# Editing a nanobody against an archaeal DUF424 domain-containing protein

The target is a DUF424 domain-containing protein from Archaea: MPFAVRQTDYQKNPMLNICDAELLGKTIVEGELNMHISESYYGERFVEKEEAETLLKNSAIINLVGDETISLSLGLGIGSENAVKKISGVPFLIVFKM

The starting nanobody, numbered sequentially like the target: QVQLVESGGGLVQPGGSLRLSCAASGRFSSGDYDNWVRQPPGKGLEWVSGIWGDGSSTTYADSVEGRFTIIRDNDKKMVYLQMTSLKTEDTAVYYCARTEYDDGGVLYEGQGTQVTVSS

A model of the two together, with the target as the first chain:
Amino acid sequence: MPFAVRQTDYQKNPMLNICDAELLGKTIVEGELNMHISESYYGERFVEKEEAETLLKNSAIINLVGDETISLSLGLGIGSENAVKKISGVPFLIVFKM
Amino acid sequence: QVQLVESGGGLVQPGGSLRLSCAASGRFSSGDYDNWVRQPPGKGLEWVSGIWGDGSSTTYADSVEGRFTIIRDNDKKMVYLQMTSLKTEDTAVYYCARTEYDDGGVLYEGQGTQVTVSS
């Protein structure tokens, strides 16, 4: 299953933490920046593309990491390329939907 | 761990101005991404503005661009939202939110401050 996900709440709004499954547990380093893609924050369970699309559409806040995950979200019209930050070539995005 | 506390909300007339403050505990780093989001009555969340901790950019929702300014003060450990030309549509609970990329991209959230724009 290509996506790791964790569903939670932000101020009683559904929140999704989602990343490429292959990134889970890795640390991305750029200069002094160390980003650990933690299992406790992103890796509650693994899902296939179809369920990932449903979760993306149904969440009010989405925290996204990785090429596959962000490409999937942008392809659905969720988020903006201009808001993506790359850290050592790994893309990161947070989306707050209407 | 980071705690965010919003303040500065209140009742203001249309066309008025208000400045929201977000006090952040813990460190301020270049890997922070600070945001203001709002929830109007009976509606979902709406992103308002974001600022990168490294000073690289500020961004705004179309509905507030030109009227709102996000400010990050590293010395005071404060994030502000300066609001001008307020409209009744700006009525909402306003939250500050921080993504800390040094902390795995974890989102920290405040409890919100109410802004009411009414004549």

Every verdict on binding here comes from a prediction, and the structures too are computed rather than measured.

## Val106 to Ser

The binder's Val106 only grazes the target's Tyr41, so what happens with a small, polar serine there? The edit is computed to be neutral, and the starting design remains the parent, the sequence on which the next variant is built. Ser106 grazes the same ring, which suggests that this side chain contributes little at this stage.

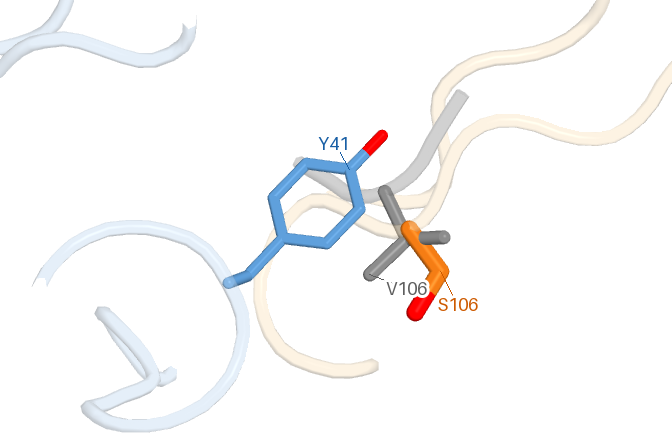
Val106 to Ser near the target's Tyr41, with the old side chain in gray, the new one in orange and target residues in blue. Dashes in these pictures mark polar contacts in a single prediction; the text follows the consensus of the predictions, so the two can differ.

## Asp54 to Leu

Can leucine replace the binder's Asp54, which forms a salt bridge with the target's Lys85? The computed result is about even, and the parent stays. Leu54 gives up the charge pair and rests against the target's Glu32. The bridge may be worth little, as is common when water competes for both charges.

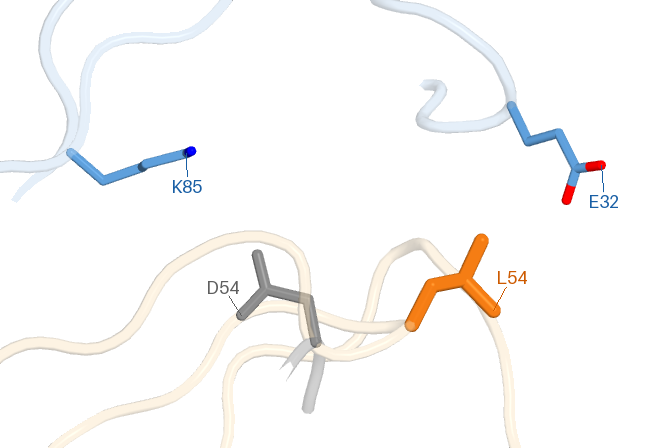
Asp54 to Leu, with the target's Glu32 and Lys85.

## Tyr101 to Gly

The binder's Tyr101 lies against Met35, Ile87 and Phe92 of the target. What if glycine takes its place? This variant is computed to be unfavorable and is dropped. Its position on the target cannot be modelled reliably, so any explanation is tentative, but glycine both removes the cover from a hydrophobic patch and makes a loop more flexible.

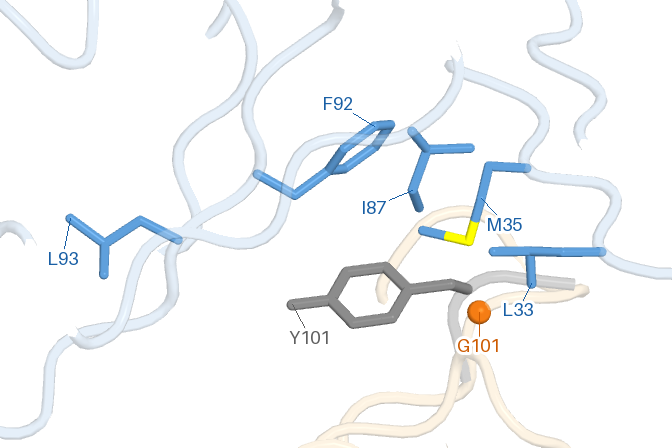
Tyr101 to Gly, with target residues including Met35, Ile87 and Phe92.

## Asp54 to Asn

How does asparagine, similar in shape but uncharged, fare where Asp54 pairs with the target's Lys85? It is computed to make no real difference and is not kept. Asn54 finds no lasting partner on the target. Since leucine is tolerated too, the salt bridge appears dispensable.

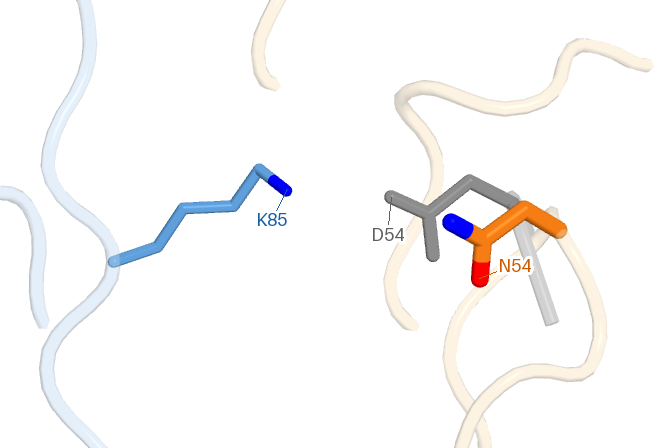
Asp54 to Asn, beside the target's Lys85.

## Tyr33 to Met

The binder's Tyr33 leans on the target's Ile94. What does a flexible methionine do in place of the ring? The swap is computed to be neutral, leaving the parent as it is. Met33 makes only faint contact with Ile94, though its long side chain may fill enough of the space to stand in for tyrosine.

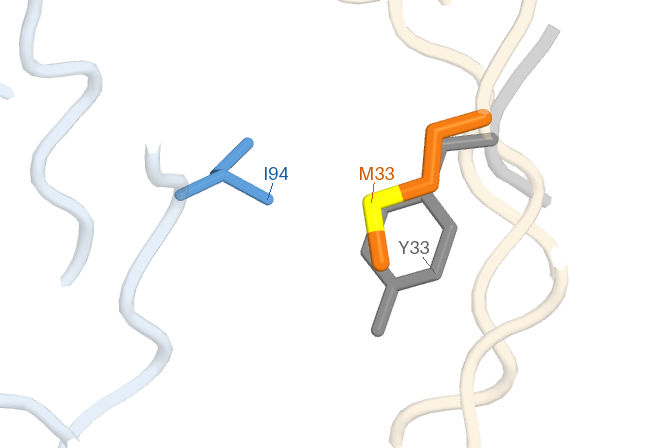
Tyr33 to Met, beside the target's Ile94.

## Gly105 to Pro

The backbone of the binder's Gly105 hydrogen-bonds to the target's Asn63. What follows when the most flexible residue becomes proline, the most constrained? The edit is computed to be favorable, and this variant becomes the parent.

Pro105 nestles among the target's Asn17, Tyr41, Tyr42 and Asn63. The binder's Thr99 and Tyr101 now reach the target's Ile94, and the backbone hydrogen bond to Tyr41 passes from the binder's Leu107 to its Asp103, while its Leu45 and Glu46 lose contacts. Proline probably fills a hollow beside the target's tyrosines and steadies the long CDR3 loop in which it sits.

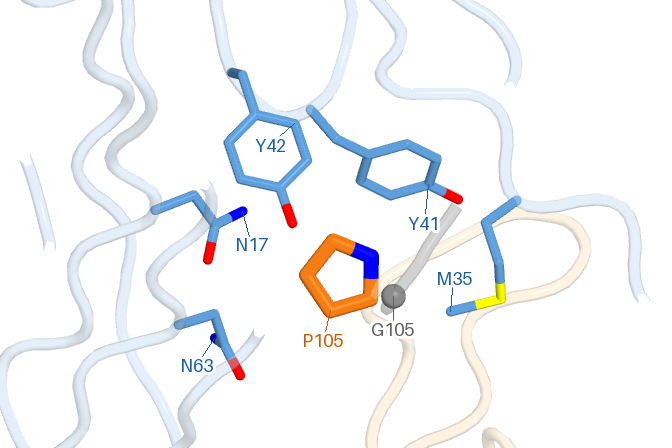
Gly105 to Pro, with target residues including Asn17, Tyr41, Tyr42 and Asn63.

## Asp102 to Leu

In the same loop, Asp102 just brushes the target's Asn34. Does trading its charge for leucine matter? The trade is computed to be favorable and is carried forward. Leu102 brushes Asn34 just as lightly, while the binder's Glu109 picks up contact with the target's Tyr10. The local contacts do not explain the gain, though shedding a charge near hydrophobic surface may help.

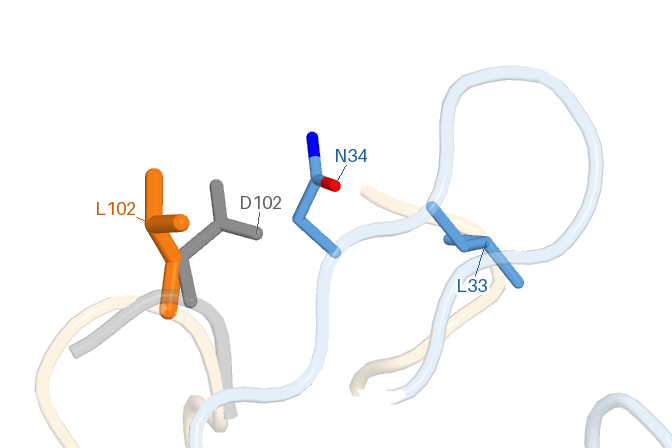
Asp102 to Leu, with the target's Leu33 and Asn34.

## Tyr33 to Leu

In this parent, the binder's Tyr33 touches both Ile94 and Phe96 of the target. How does leucine compare? It is computed to be strongly unfavorable, so tyrosine stays.

Leu33 holds Ile94 but loses Phe96. The binder's Trp47 and Trp52 also lose their hydrogen bonds to the target backbone at Met98 and Ala83. Methionine is tolerated in an earlier parent, so the trouble may be leucine's shorter, branched shape more than the missing ring.

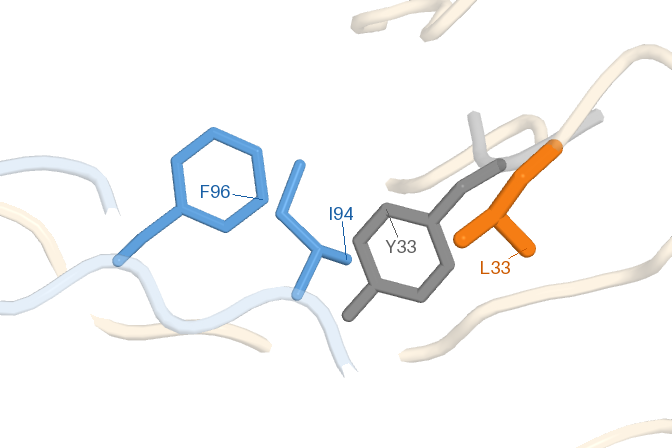
Tyr33 to Leu, with the target's Ile94 and Phe96.

## Leu107 to Phe

What does a larger phenylalanine do where the binder's Leu107 meets the target's Tyr10? The computed effect is unfavorable, and the parent keeps leucine. Phe107 retains Tyr10 and adds the target's Met15 and Phe96, while the binder's Leu45 loses the target's Gln11. Touching more residues does not guarantee a better fit, and the rigid ring may crowd its neighbors.

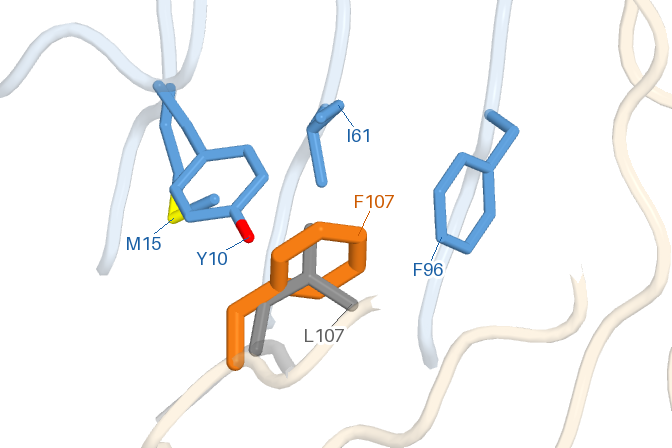
Leu107 to Phe, with the target's Tyr10, Met15, Ile61 and Phe96.

## Thr99 to Ile

The binder's Thr99 sits against the target's Ile94. What about isoleucine, similarly branched but larger and nonpolar? This edit is computed to be unfavorable and is set aside. Ile99 reaches the target's Phe96 as well as Ile94, so the contacts alone do not account for the result. Space may be tight, or threonine's hydroxyl may support the loop.

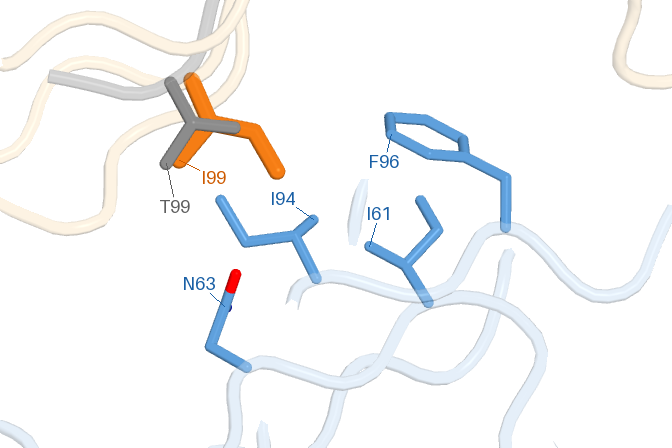
Thr99 to Ile, with the target's Ile61, Asn63, Ile94 and Phe96.

## Ser30 to Leu

Ser30, in the binder's CDR1 loop, skims the target's Leu33 and Lys85. Does leucine change anything? The variant is computed to be level with the parent and is not adopted. Leu30 skims the same residues, so its extra hydrophobic surface seems to go unused.

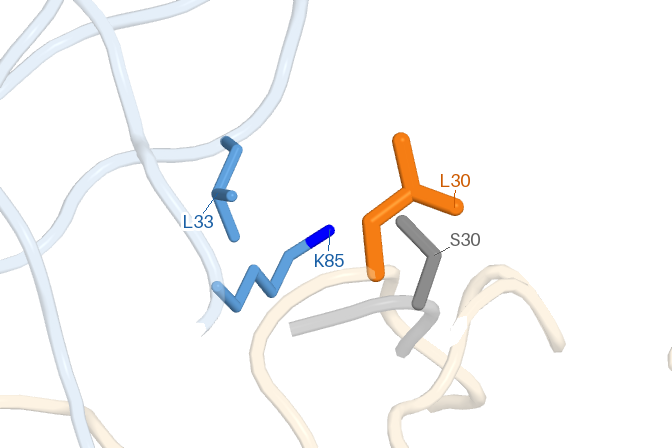
Ser30 to Leu, with the target's Leu33 and Lys85.

## Tyr101 to Leu

The binder's Tyr101 now covers the target's Met35, Phe92 and Ile94. How does leucine fare on that patch? It is computed to be favorable, giving a new parent.

Leu101 keeps Met35 and Phe92, and its neighbor Leu102 now settles against the target's Leu33. Taken with the glycine variant, this suggests that the position needs hydrophobic bulk but no aromatic ring. A more compact side chain may let the loop seat more closely.

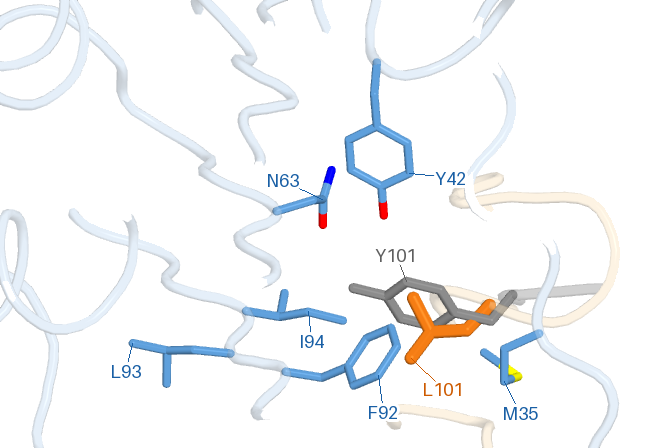
Tyr101 to Leu, with target residues including Met35, Phe92 and Ile94.

## Ser57 to Arg

The binder's Ser57 hydrogen-bonds to the target backbone at Asn82 and touches the adjacent Ala83. What happens with a long, positively charged arginine? The edit is computed to be highly unfavorable and is discarded.

Arg57 loses both contacts and scarcely reaches the target's Lys85. The whole nanobody shifts, breaking the backbone hydrogen bond between its Trp47 and the target's Met98. Arginine is probably too large for so close an approach, and the nearby lysine may repel it.

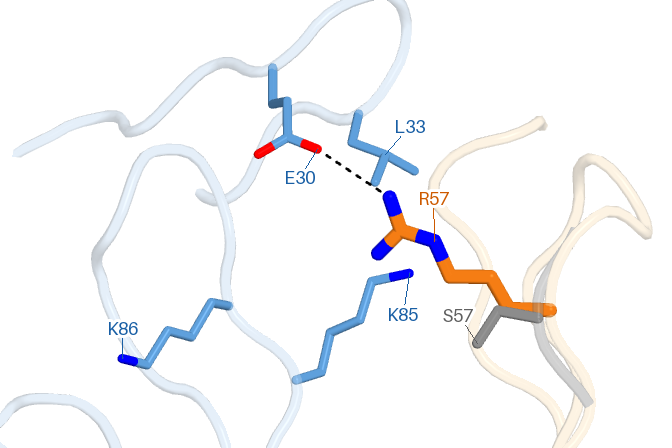
Ser57 to Arg, with the old binder laid onto the new pose, near the target's Glu30, Leu33, Lys85 and Lys86.

## Trp52 to Asp

The binder's Trp52 spans the target's Lys85, Phe92 and Ile94 and hydrogen-bonds to the backbone of its Ala83. How does aspartate, opposite in charge to that lysine, compare? By a wide margin, it is computed to be unfavorable, and the parent stands.

Asp52 does form a salt bridge with Lys85, but the ring's other contacts vanish and the binder moves, again losing its backbone bond to the target's Met98. A charge pair seems a poor substitute for a broad, well-seated ring.

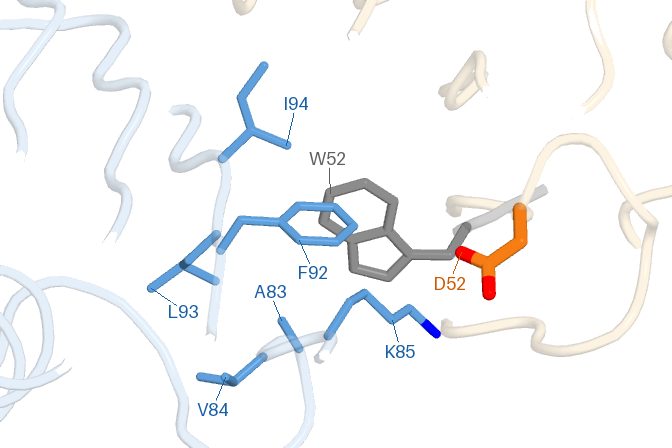
Trp52 to Asp, with target residues including Ala83, Lys85, Phe92 and Ile94.

## Ser29 to Arg

The binder's Ser29 has only glancing contact with the target's Leu33. What does arginine do at this edge? It is computed to be very unfavorable, so serine remains. Arg29 makes no stable contact with the target, and the binder's Leu102 loses its hold on Leu33. These changes hardly explain so large a penalty, though the edit may disturb how neighboring loops sit together.

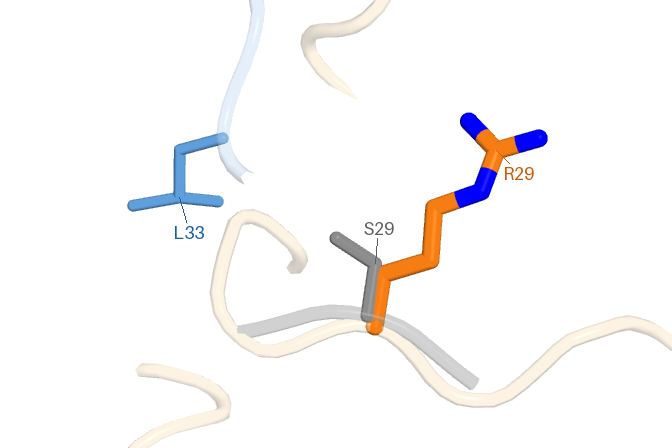
Ser29 to Arg, near the target's Leu33.

## Asp103 to Leu

What if leucine replaces the binder's Asp103, whose backbone hydrogen-bonds to the target's Tyr41? The outcome is computed to be neutral, and the edit is left behind. Leu103 makes the same bond. Because the interaction runs through the main chain, the side chain probably matters little.

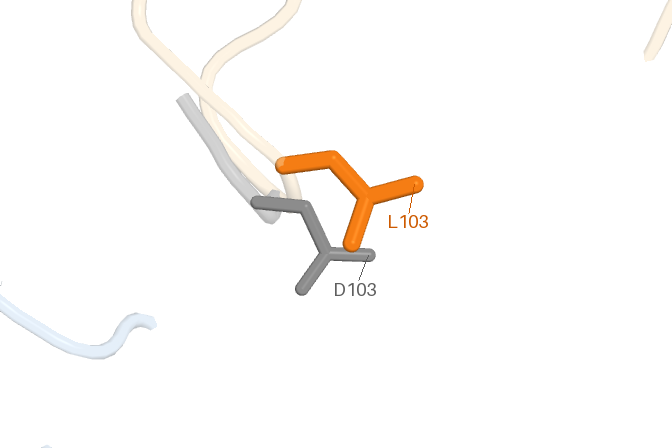
Asp103 to Leu, with no target residue close enough to be drawn.

## Gly31 to Thr

The binder's Gly31 lies just within reach of the target's Leu33 and Lys85. What comes of giving it threonine's short, branched side chain? This variant is computed to be favorable and takes over as the parent. Thr31 fits against the target's Leu33 and Met35, although the binder's Ser57 slips off the target's Ala83. Threonine likely extends the cover that Leu101 and Leu102 give to this hydrophobic patch.

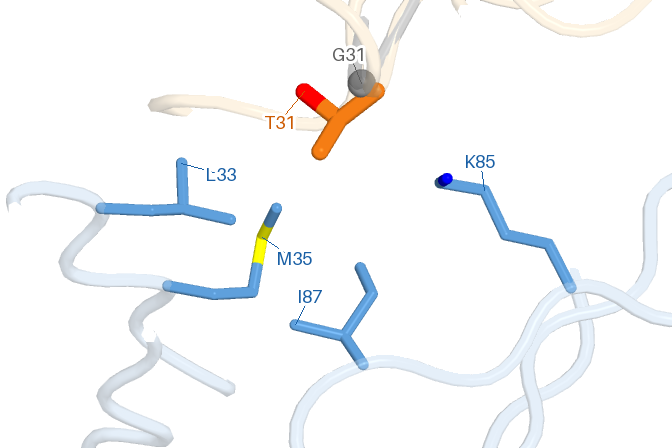
Gly31 to Thr, with the target's Leu33, Met35, Lys85 and Ile87.

## Trp52 to Val

The binder's Trp52 still bonds to the target backbone at Ala83 and lies across Lys85, Phe92 and Ile94. Can a small hydrophobic valine take on that role? The edit is computed to be sharply unfavorable and is not retained. No dependable model of the complex emerges. With aspartate also faring badly, the position probably relies on tryptophan's size, its hydrogen bond, or both.

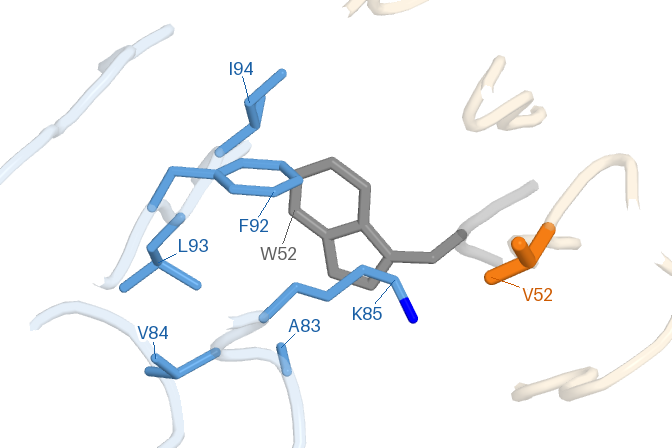
Trp52 to Val, with target residues including Ala83, Lys85, Phe92 and Ile94.

## The resulting design

The best design overall carries Gly105 to Pro, Asp102 to Leu, Tyr101 to Leu and Gly31 to Thr. It is computed to be far more favorable than the start, and its interface is predicted with confidence.

Its sequence is: QVQLVESGGGLVQPGGSLRLSCAASGRFSSTDYDNWVRQPPGKGLEWVSGIWGDGSSTTYADSVEGRFTIIRDNDKKMVYLQMTSLKTEDTAVYYCARTELLDGPVLYEGQGTQVTVSS

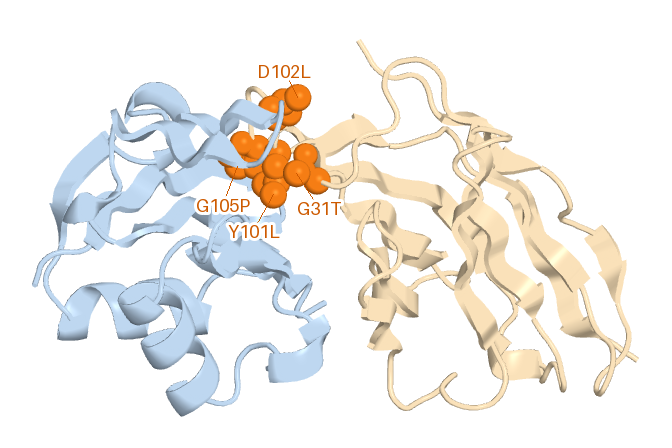
The whole final complex, with the target in pale blue, the binder in pale orange and the side chains that differ from the start as orange spheres.

## What this target wants from a binder

The predictions favor closely fitted cover for the target's hydrophobic strand residues Phe92, Ile94 and Phe96. The binder's Trp52, Tyr33 and Trp47 supply much of it, with hydrogen bonds from Trp47, Trp52 and the small Ser57 to the target backbone. Alongside, they favor leucines at binder positions 101 and 102 and threonine at 31, facing the target's Leu33 and Met35, and proline at 105 against the target's Tyr41 and Tyr42.

They disfavor replacing the binder's Trp52 with a small residue, stripping position 101 to glycine, putting leucine at 33, or placing arginine at 29 or 57. Extra bulk is also disfavored in the form of isoleucine at 99 or phenylalanine at 107, even though both add contacts. Binder positions 30, 54, 103 and 106 tolerate the edits tried, and a salt bridge to the target's Lys85 appears to add little. Predicted binding seems to depend most on side chains of the right size and shape for each patch.